Scientist: A glutamate on one of the target's helices takes hydrogen bonds from both chains of our antibody Fv. The target is a cysteine proteinase inhibitor from Lamiales: MAATTPSGGINPIEGFENSLEIECLARFAVDEYNKKQNALVLEFKKVLDAKQQLVAGFMYYLTLEVFDRVEKKKKECETKVWVKPDNSKELQEFKFFGDA

The starting design is: VH: QVQLQQSGAELVKPGASVKISCKASGYDFTQHLLNWVKQRPGKGLEWIGQIAPGVGYTNYNGKFKGKATLTADKSSSTAYMQFSSLTSEDSAVYFCARATQLLSRGFDYWGQGTTLTVSS VL: DIQMTQTTSSLSASLGDRVSISCRASQDISFLLNWYQQKPDGTVKLLIHYATTLQSGVPSRFSGSGFGTDYSLTITNLEQEDIATYFCQQAKGATFTFGAGTKLEIK

Folding the sequences together gives this model.
């Protein structure tokens, strides 16, 4: 059984707009994306939506507004961050709005 | 309203096993980690472990591995902690506690505690 | 495991006073610190999570501060119901650990 197999459903996080903890996760996701680009491509701006799901640890589903410093425009992205049972974090997905 | 109702006090002999229950109500049992905490008289708090109740993922304090076993029954919204090979060092009050869904995992609701006395 | 140290085991203060309770971690815990209140009857409540965020329903006279390894809980305008033991707890490590507690008594 994979450690990311859901234990519970995906649910909205109440109060995400004012949560320093959700902001911490959002900034982690942007920082990890930038590390993979070897550049400061994205600036985090704000969290637009947040959901979580209990797995082994927590899976966080975040919708972010970012500024793309290369393209010089705001973008929305969807990201998935796994906080593992040992409390380490791993970026699982990072997708930009319209990347269909 | 969120409630965690624990089973009653236990008086047991050394070497026995015991199973303490924690019944949750007022929230979706599968959405939150459930934790267990030990408190000996005049001592601080020790985290024993946690369980994700849906599929039963567990994480233990290494001090309690092999000593405590955490399980959950989602159909009855009840978590269990079983101790084996009890000694007088296991005499304590035991709490179950729900973690928030946030990164800090604060224990936002606690059971009333279950007193375990191990005595010959 | 990350060790949590509360060097003050007990405090005595007067109604209306301001007190601060210190908590030190053996390594950086990046604000992953929670504060709990245990009343004399044994009941436990979460007061502060993520070092500074007040839990819903907790009076605003409670506040948390700190960063890195050093954190504090501050209580202003002490009231009779604040008679309790206060524990810090880190949530950075794989094993959660608690400070030994600080017992607050009111003269």
């Amino acid at each position: 059984m994979a450690a990311t197999t859901p234990s519970g459903g995906i649910n909205p996080i109440e109060g995400f707009e004012n949560s320093l903890e959700i902001e911490c996760l959002a900034r982690f996701a942007v920082d990890e994306y930038n590390k993979k680009q070897n550049a400061l491509v994205l600036e985090f701006k704000k969290v637009l939506d947040a959901k979580q799901q209990l797995v082994a640890g927590f899976m966080y589903y975040l919708t972010l507004e970012v500024f793309d410093r290369v393209e010089k425009k705001k973008k929305e992205c969807e990201t998935k961050v796994w906080v593992k049972p040992d409390n380490s974090k791993e970026l699982q997905e990072f997708k930009f709005f319209g990347d269909a | 309203q969120v409630q965690l109702q624990q089973s009653g006090a236990e008086l047991v002999k050394p070497g026995a096993s015991v199973k303490i229950s924690c019944k949750a109500s007022g929230y979706d049992f599968t959405q939150h980690l459930l934790n267990w905490v030990k408190q000996r008289p005049g001592k601080g708090l020790e985290w024993i472990g946690q369980i994700a109740p849906g599929v039963g993922y567990t994480n233990y304090n290494g001090k309690f591995k092999g000593k405590a076993t955490l399980t959950a029954d989602k159909s009855s919204s009840t978590a269990y902690m079983q101790f084996s090979s009890l000694t007088s060092e296991d005499s304590a009050v035991y709490f179950c506690a729900r973690a928030t869904q946030l990164l800090s995992r604060g224990f936002d609701y606690w059971g009333q505690g279950t007193t375990l006395t191990v005595s010959s | 495991d990350i060790q949590m140290t509360q060097t003050t085991s007990s405090l005595s203060a007067s109604l209306g006073d301001r007190v601060s309770i210190s908590c030190r971690a053996s390594q950086d815990i990046s604000f992953l610190l929670n504060w709990y209140q245990q009343k004399p009857d044994g009941t436990v409540k979460l007061l502060i999570h993520y070092a500074t965020t007040l839990q819903s329903g907790v009076p605003s006279r409670f506040s948390g501060s700190g960063f890195g390894t050093d954190y504090s809980l501050t209580i202003t305008n002490l009231e009779q119901e604040d008679i309790a033991t206060y524990f810090c707890q880190q949530a950075k490590g794989a094993t959660f650990t608690f400070g030994a507690g600080t017992k607050l008594e009111i003269k």

Colleague: That glutamate is E21. Numbering runs sequentially along each chain, and residues not marked heavy or light are the target's. Every structure and outcome here is computed, not measured.

Scientist: In the first round, is heavy G54R/R105K predicted to bind more strongly or more weakly than the start?

Colleague: Far more weakly. Originally the heavy G54 backbone bonds to S7, while heavy R105 lies against F58 and bonds to N87. The variant has no reliable placement, so the cause is unclear.

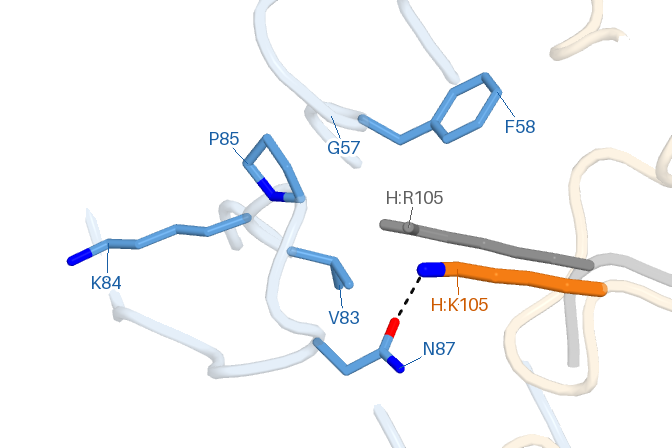
Heavy R105K near target F58 and N87, with the old side chain gray, the new orange and target residues blue. Only one of the repeated predictions is pictured each time, with dashes for its possible hydrogen bonds; the text follows the consensus of the predictions, so the two can differ.

Scientist: Does heavy L33P/S104T undermine the starting design?

Colleague: Yes, badly, in the prediction. Heavy P33 still meets L54 and F58, but heavy T104 keeps only one of serine's two bonds to E21. That loss, or proline's constraint on the backbone, could be responsible.

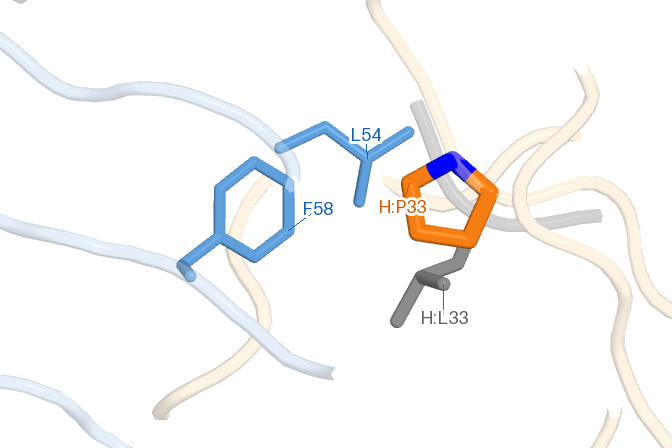
Heavy L33P beside target L54 and F58.

Scientist: Does light F96K hurt or help?

Colleague: It helps predicted binding and becomes the current lead. The phenylalanine has no consistent contact, and the lysine only grazes N87. A polar group may suit that loop, though so little contact hardly explains the gain.

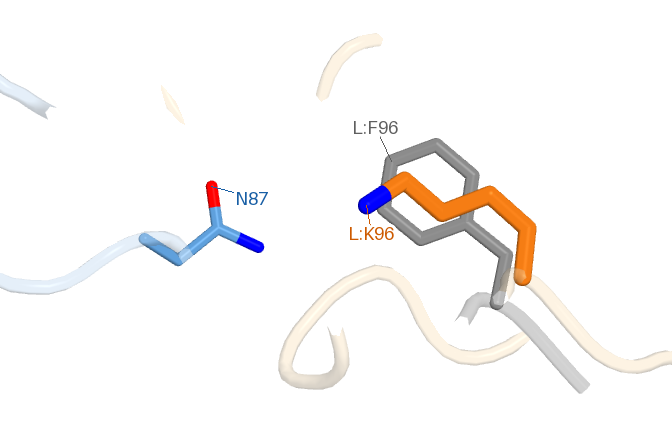
Light F96K near target N87.

Scientist: Is heavy Q31Y/Q101K a stronger or weaker binder than the current lead?

Colleague: Stronger, as modelled, and both swaps carry forward. Heavy Y31 trades a hydrogen bond to N11 for packing against G9 and N11, plus a backbone bond to Q52. Heavy K101 leaves F58 but keeps glutamine's contacts with Q52 and Y60. It also touches I13 and bonds to N11 and the P12 backbone, probably thanks to its longer reach.

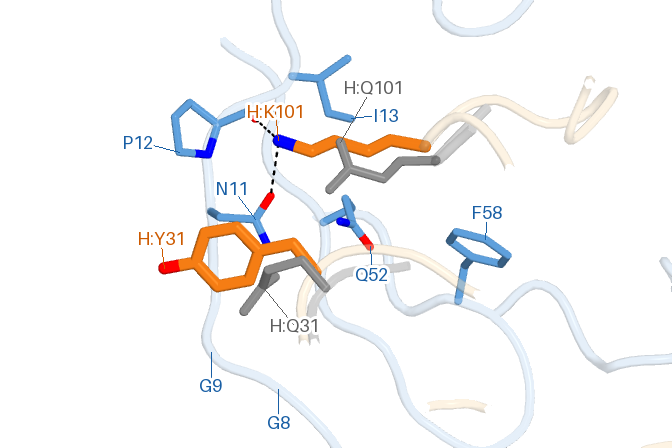
Heavy Q31Y/Q101K among target G9, N11, P12, I13 and Q52.

Scientist: Does heavy V55I undermine the current lead?

Colleague: Yes, predicted binding falls. Isoleucine adds contact with T5 and the target's V55, but loses valine's backbone bond to S7. Heavy T30 takes over another S7 bond from heavy A52, and heavy Y57 loses its T5 bond. The extra bulk seems to shift the target's N-terminal segment.

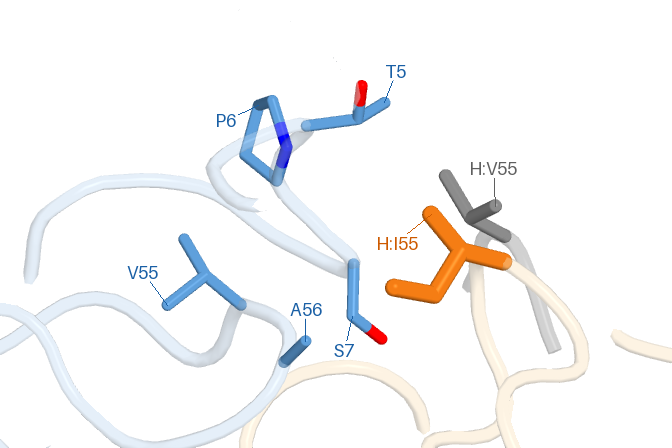
Heavy V55I beside target T5, S7 and V55.

Scientist: Does heavy V55I/L103P help or hurt?

Colleague: It hurts greatly in the model. Heavy I55 again lacks the S7 bond. Heavy L103 touches E21, C24, L25 and V83 and bonds to E21 through its backbone. Proline, having no amide hydrogen, loses that bond and rests against E21, I22 and Y60.

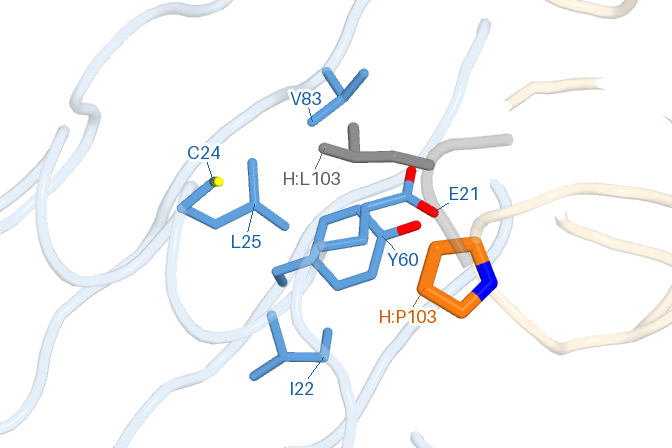
Heavy L103P among target E21, I22, C24, L25, Y60 and V83.

Scientist: Is light K92N stronger or weaker?

Colleague: Neither; predicted binding is about equal, and the lead stays. The backbone bond to N87 gives way to faint contact with D86 and N87, suggesting that bond is dispensable.

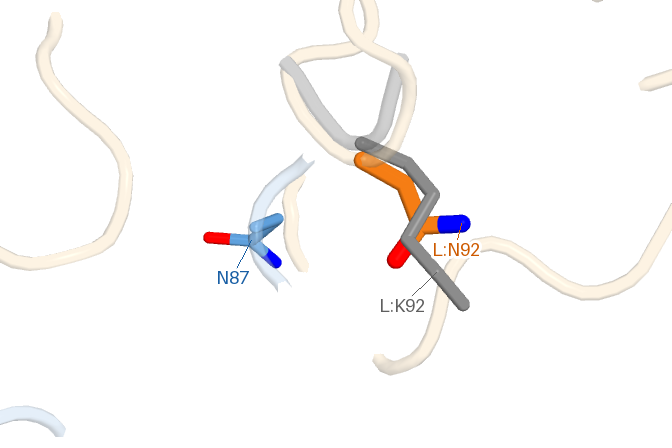
Light K92N near target N87.

Scientist: Does heavy L33F/L103P undermine the current lead?

Colleague: No, it is predicted to build on it, and it becomes the lead. Heavy F33 adds G57 to leucine's contacts with L54 and F58, plausibly covering that hydrophobic patch better. Heavy P103 sits against E21, L25 and Y60, again without the backbone bond. Light H49 and light K92 also lose their bonds. Proline's effect evidently depends on its company, and neither swap earns the credit alone.

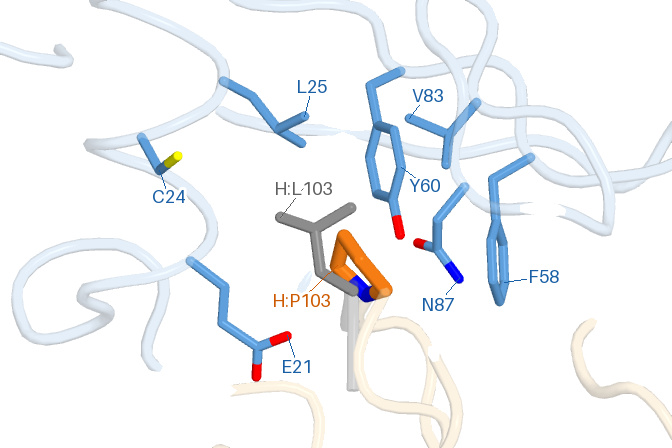
Heavy L103P among target E21, L25 and Y60.

Scientist: Does heavy H32V with light T53I hurt or help?

Colleague: It hurts predicted binding severely. Heavy position 32 only skims L54 before, and L54 and F58 after, while light position 53 loses a faint touch on L20. Heavy K101 leaves I13, but these small changes don't explain the drop.

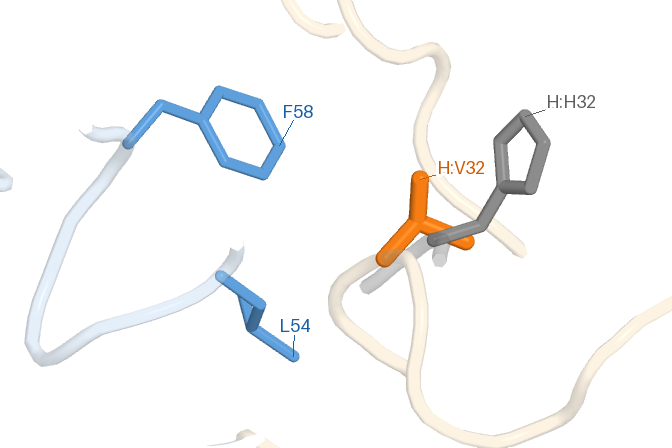
Heavy H32V near target L54 and F58.

Scientist: Which way does heavy Y31L go, stronger or weaker?

Colleague: Much weaker, by prediction. Leucine still meets G9 and N11, but the backbone bond to Q52 disappears and heavy K101 leaves I13. Tyrosine's ring may help hold this region in position.

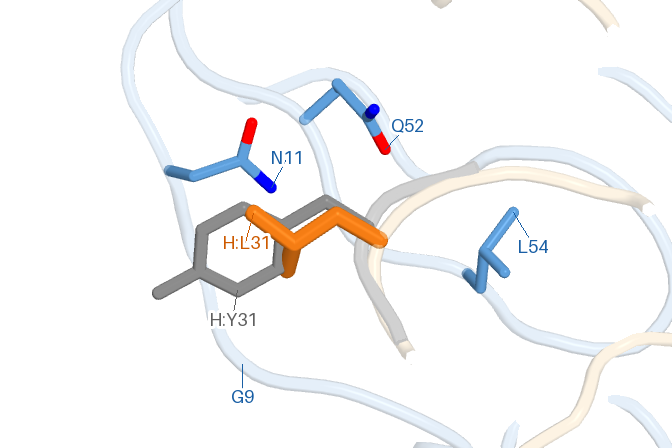
Heavy Y31L beside target G9, N11 and Q52.

Scientist: Does heavy Y31V with light A91L undermine the lead?

Colleague: Yes, the computed loss is large. Valine keeps only N11, losing G9 and Q52, and heavy K101 loses I13 and the salt bridge it makes with E14 in the current lead. Light L91 retains alanine's backbone bond to N87, so suspicion falls on the valine, though it isn't isolated.

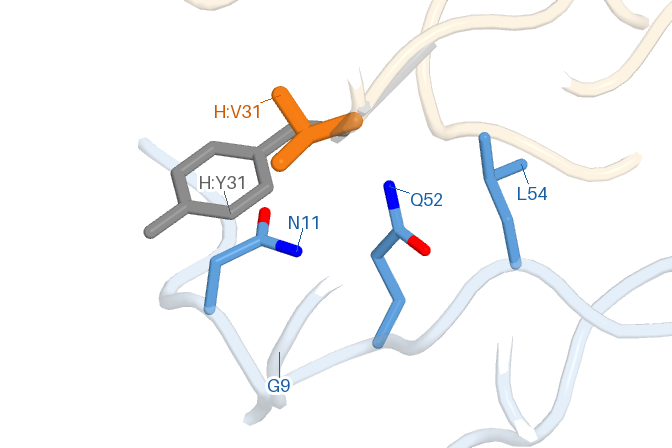
Heavy Y31V near target G9, N11 and Q52.

Scientist: Does heavy Y57K with light K92H help or hurt?

Colleague: It is expected to hurt a great deal. Heavy Y57 touches M1, A3, T5, S7, V55 and A56 and bonds to the backbones of A2 and T5. Lysine keeps only A56. Light position 92 is marginal either way, so the missing ring is the likelier cause.

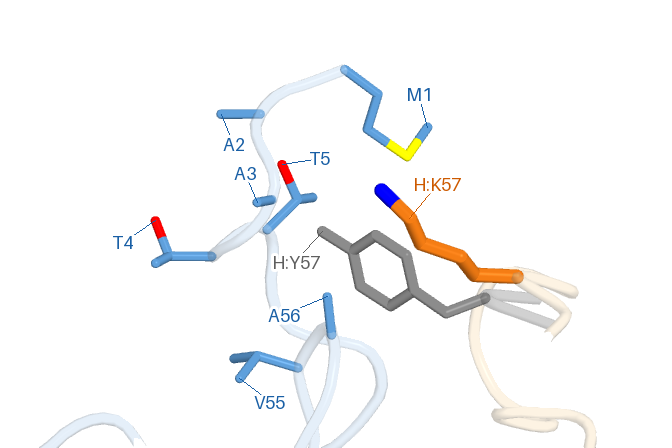
Heavy Y57K among target M1, A2, A3, T5, V55 and A56.

Scientist: Is heavy Y31Q/L102N a stronger or weaker binder?

Colleague: Far weaker in the model. Glutamine bonds to N11 but gives up G9 and Q52, while heavy K101 loses its N11 and P12 bonds. Heavy N102 keeps E21 but loses I22, whose hydrocarbon side chain probably suits leucine better.

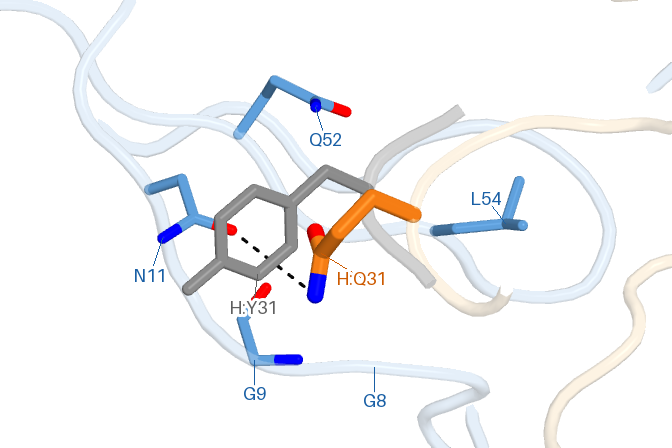
Heavy Y31Q beside target G9, N11 and Q52.

Scientist: Does heavy K101L undermine what the lead does well?

Colleague: Yes, predicted binding weakens. Leucine touches N11 and Q52 and keeps the backbone bond to Y60. Without an amino group, it cannot replace lysine's bonds to N11 and P12 or the E14 salt bridge, which argues for a charged tip here.

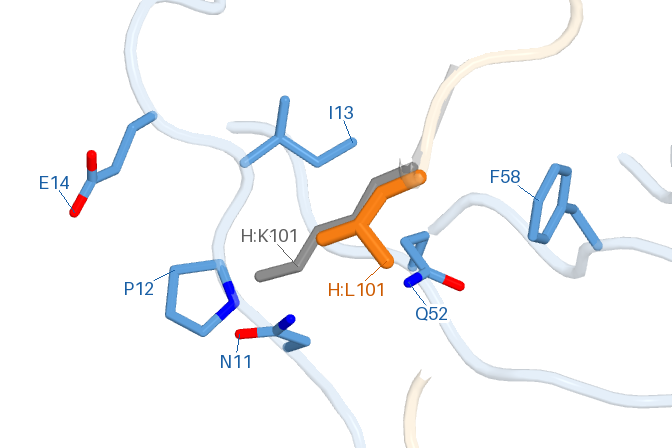
Heavy K101L among target N11, P12, E14 and Q52.

Scientist: Does heavy Y31L with light Y50R hurt or help?

Colleague: It hurts sharply, as computed. In the lead, heavy Y31 meets G9, N11 and Q52, and light Y50 lies against L20 and E21. No dependable complex emerges for the variant. The leucine is already costly alone, so the arginine's share is unknown.

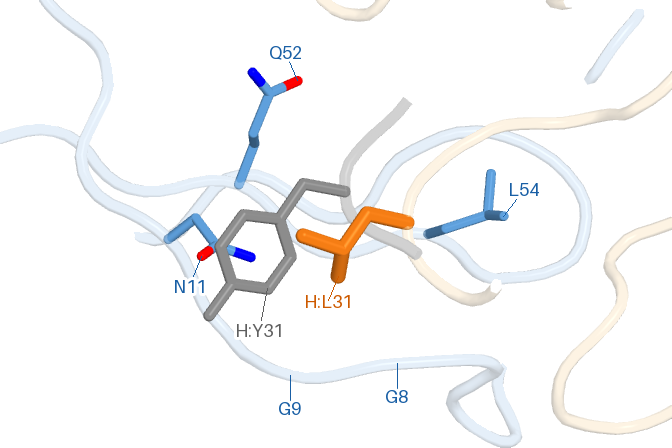
Heavy Y31L near target G9, N11 and Q52.

Scientist: Is heavy Y31H/Y57V stronger or weaker?

Colleague: The prediction is much weaker. Histidine keeps N11 and the Q52 bond, touching G8 instead of G9. Valine merely brushes M1 and A56, abandoning tyrosine's wide network, which probably explains more of the loss.

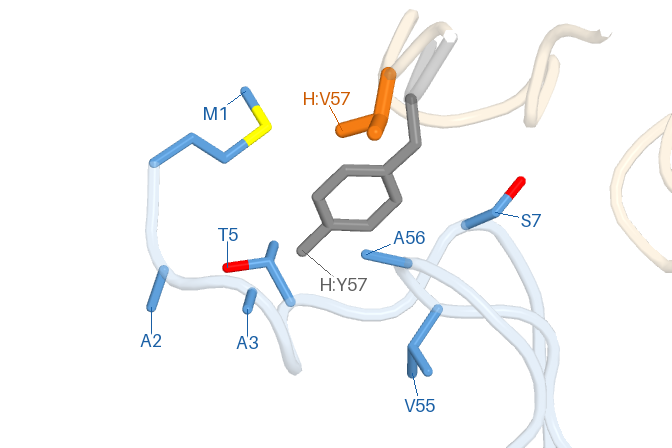
Heavy Y57V among target M1, A2, A3, T5 and A56.

Scientist: Does heavy L102H/P103I undermine the current lead?

Colleague: Yes, by a wide predicted margin. Histidine loses I22 and scarcely reaches E21, while isoleucine keeps E21 but loses L25 and Y60. Together they appear to loosen this loop's hold on the helix.

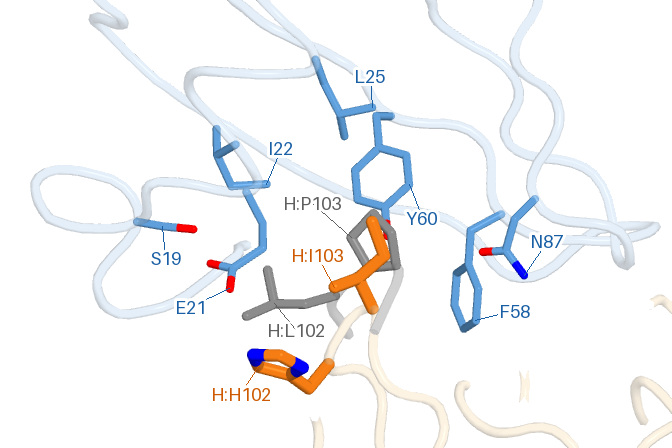
Heavy L102H/P103I near target E21, I22, L25 and Y60.

Scientist: Which design is best overall?

Colleague: The one carrying heavy Q31Y/L33F/Q101K/L103P and light F96K. It has a confidently modelled interface and is predicted to bind far better than the start: VH: QVQLQQSGAELVKPGASVKISCKASGYDFTYHFLNWVKQRPGKGLEWIGQIAPGVGYTNYNGKFKGKATLTADKSSSTAYMQFSSLTSEDSAVYFCARATKLPSRGFDYWGQGTTLTVSS VL: DIQMTQTTSSLSASLGDRVSISCRASQDISFLLNWYQQKPDGTVKLLIHYATTLQSGVPSRFSGSGFGTDYSLTITNLEQEDIATYFCQQAKGATKTFGAGTKLEIK

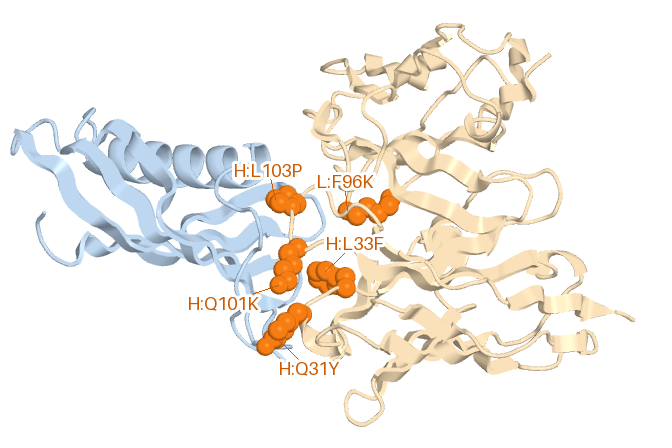
The final complex, with the target pale blue, the binder pale orange and side chains that differ from the start as orange spheres.

Scientist: So what does this target want from a binder?

Colleague: The predictions favor tyrosine at heavy 31 against G9 and N11, and lysine at heavy 101 reaching N11, P12 and E14. The target's N-terminal segment suits a broad, hydrogen-bonding tyrosine at heavy 57, with valine rather than isoleucine at heavy 55.

They also favor hydrophobic cover: phenylalanine at heavy 33 over L54 and F58, together with proline at heavy 103 by L25 and Y60, and leucine at heavy 102 against I22. Serine at heavy 104 bonds to E21. Light 96 does better with lysine, which ends up bonding to the P85 backbone, while light 92 tolerates asparagine.

The swaps to avoid, on these predictions, are those that replace either of those tyrosines, remove the charge at heavy 101 or put a polar side chain at heavy 102, though several were tried only in pairs.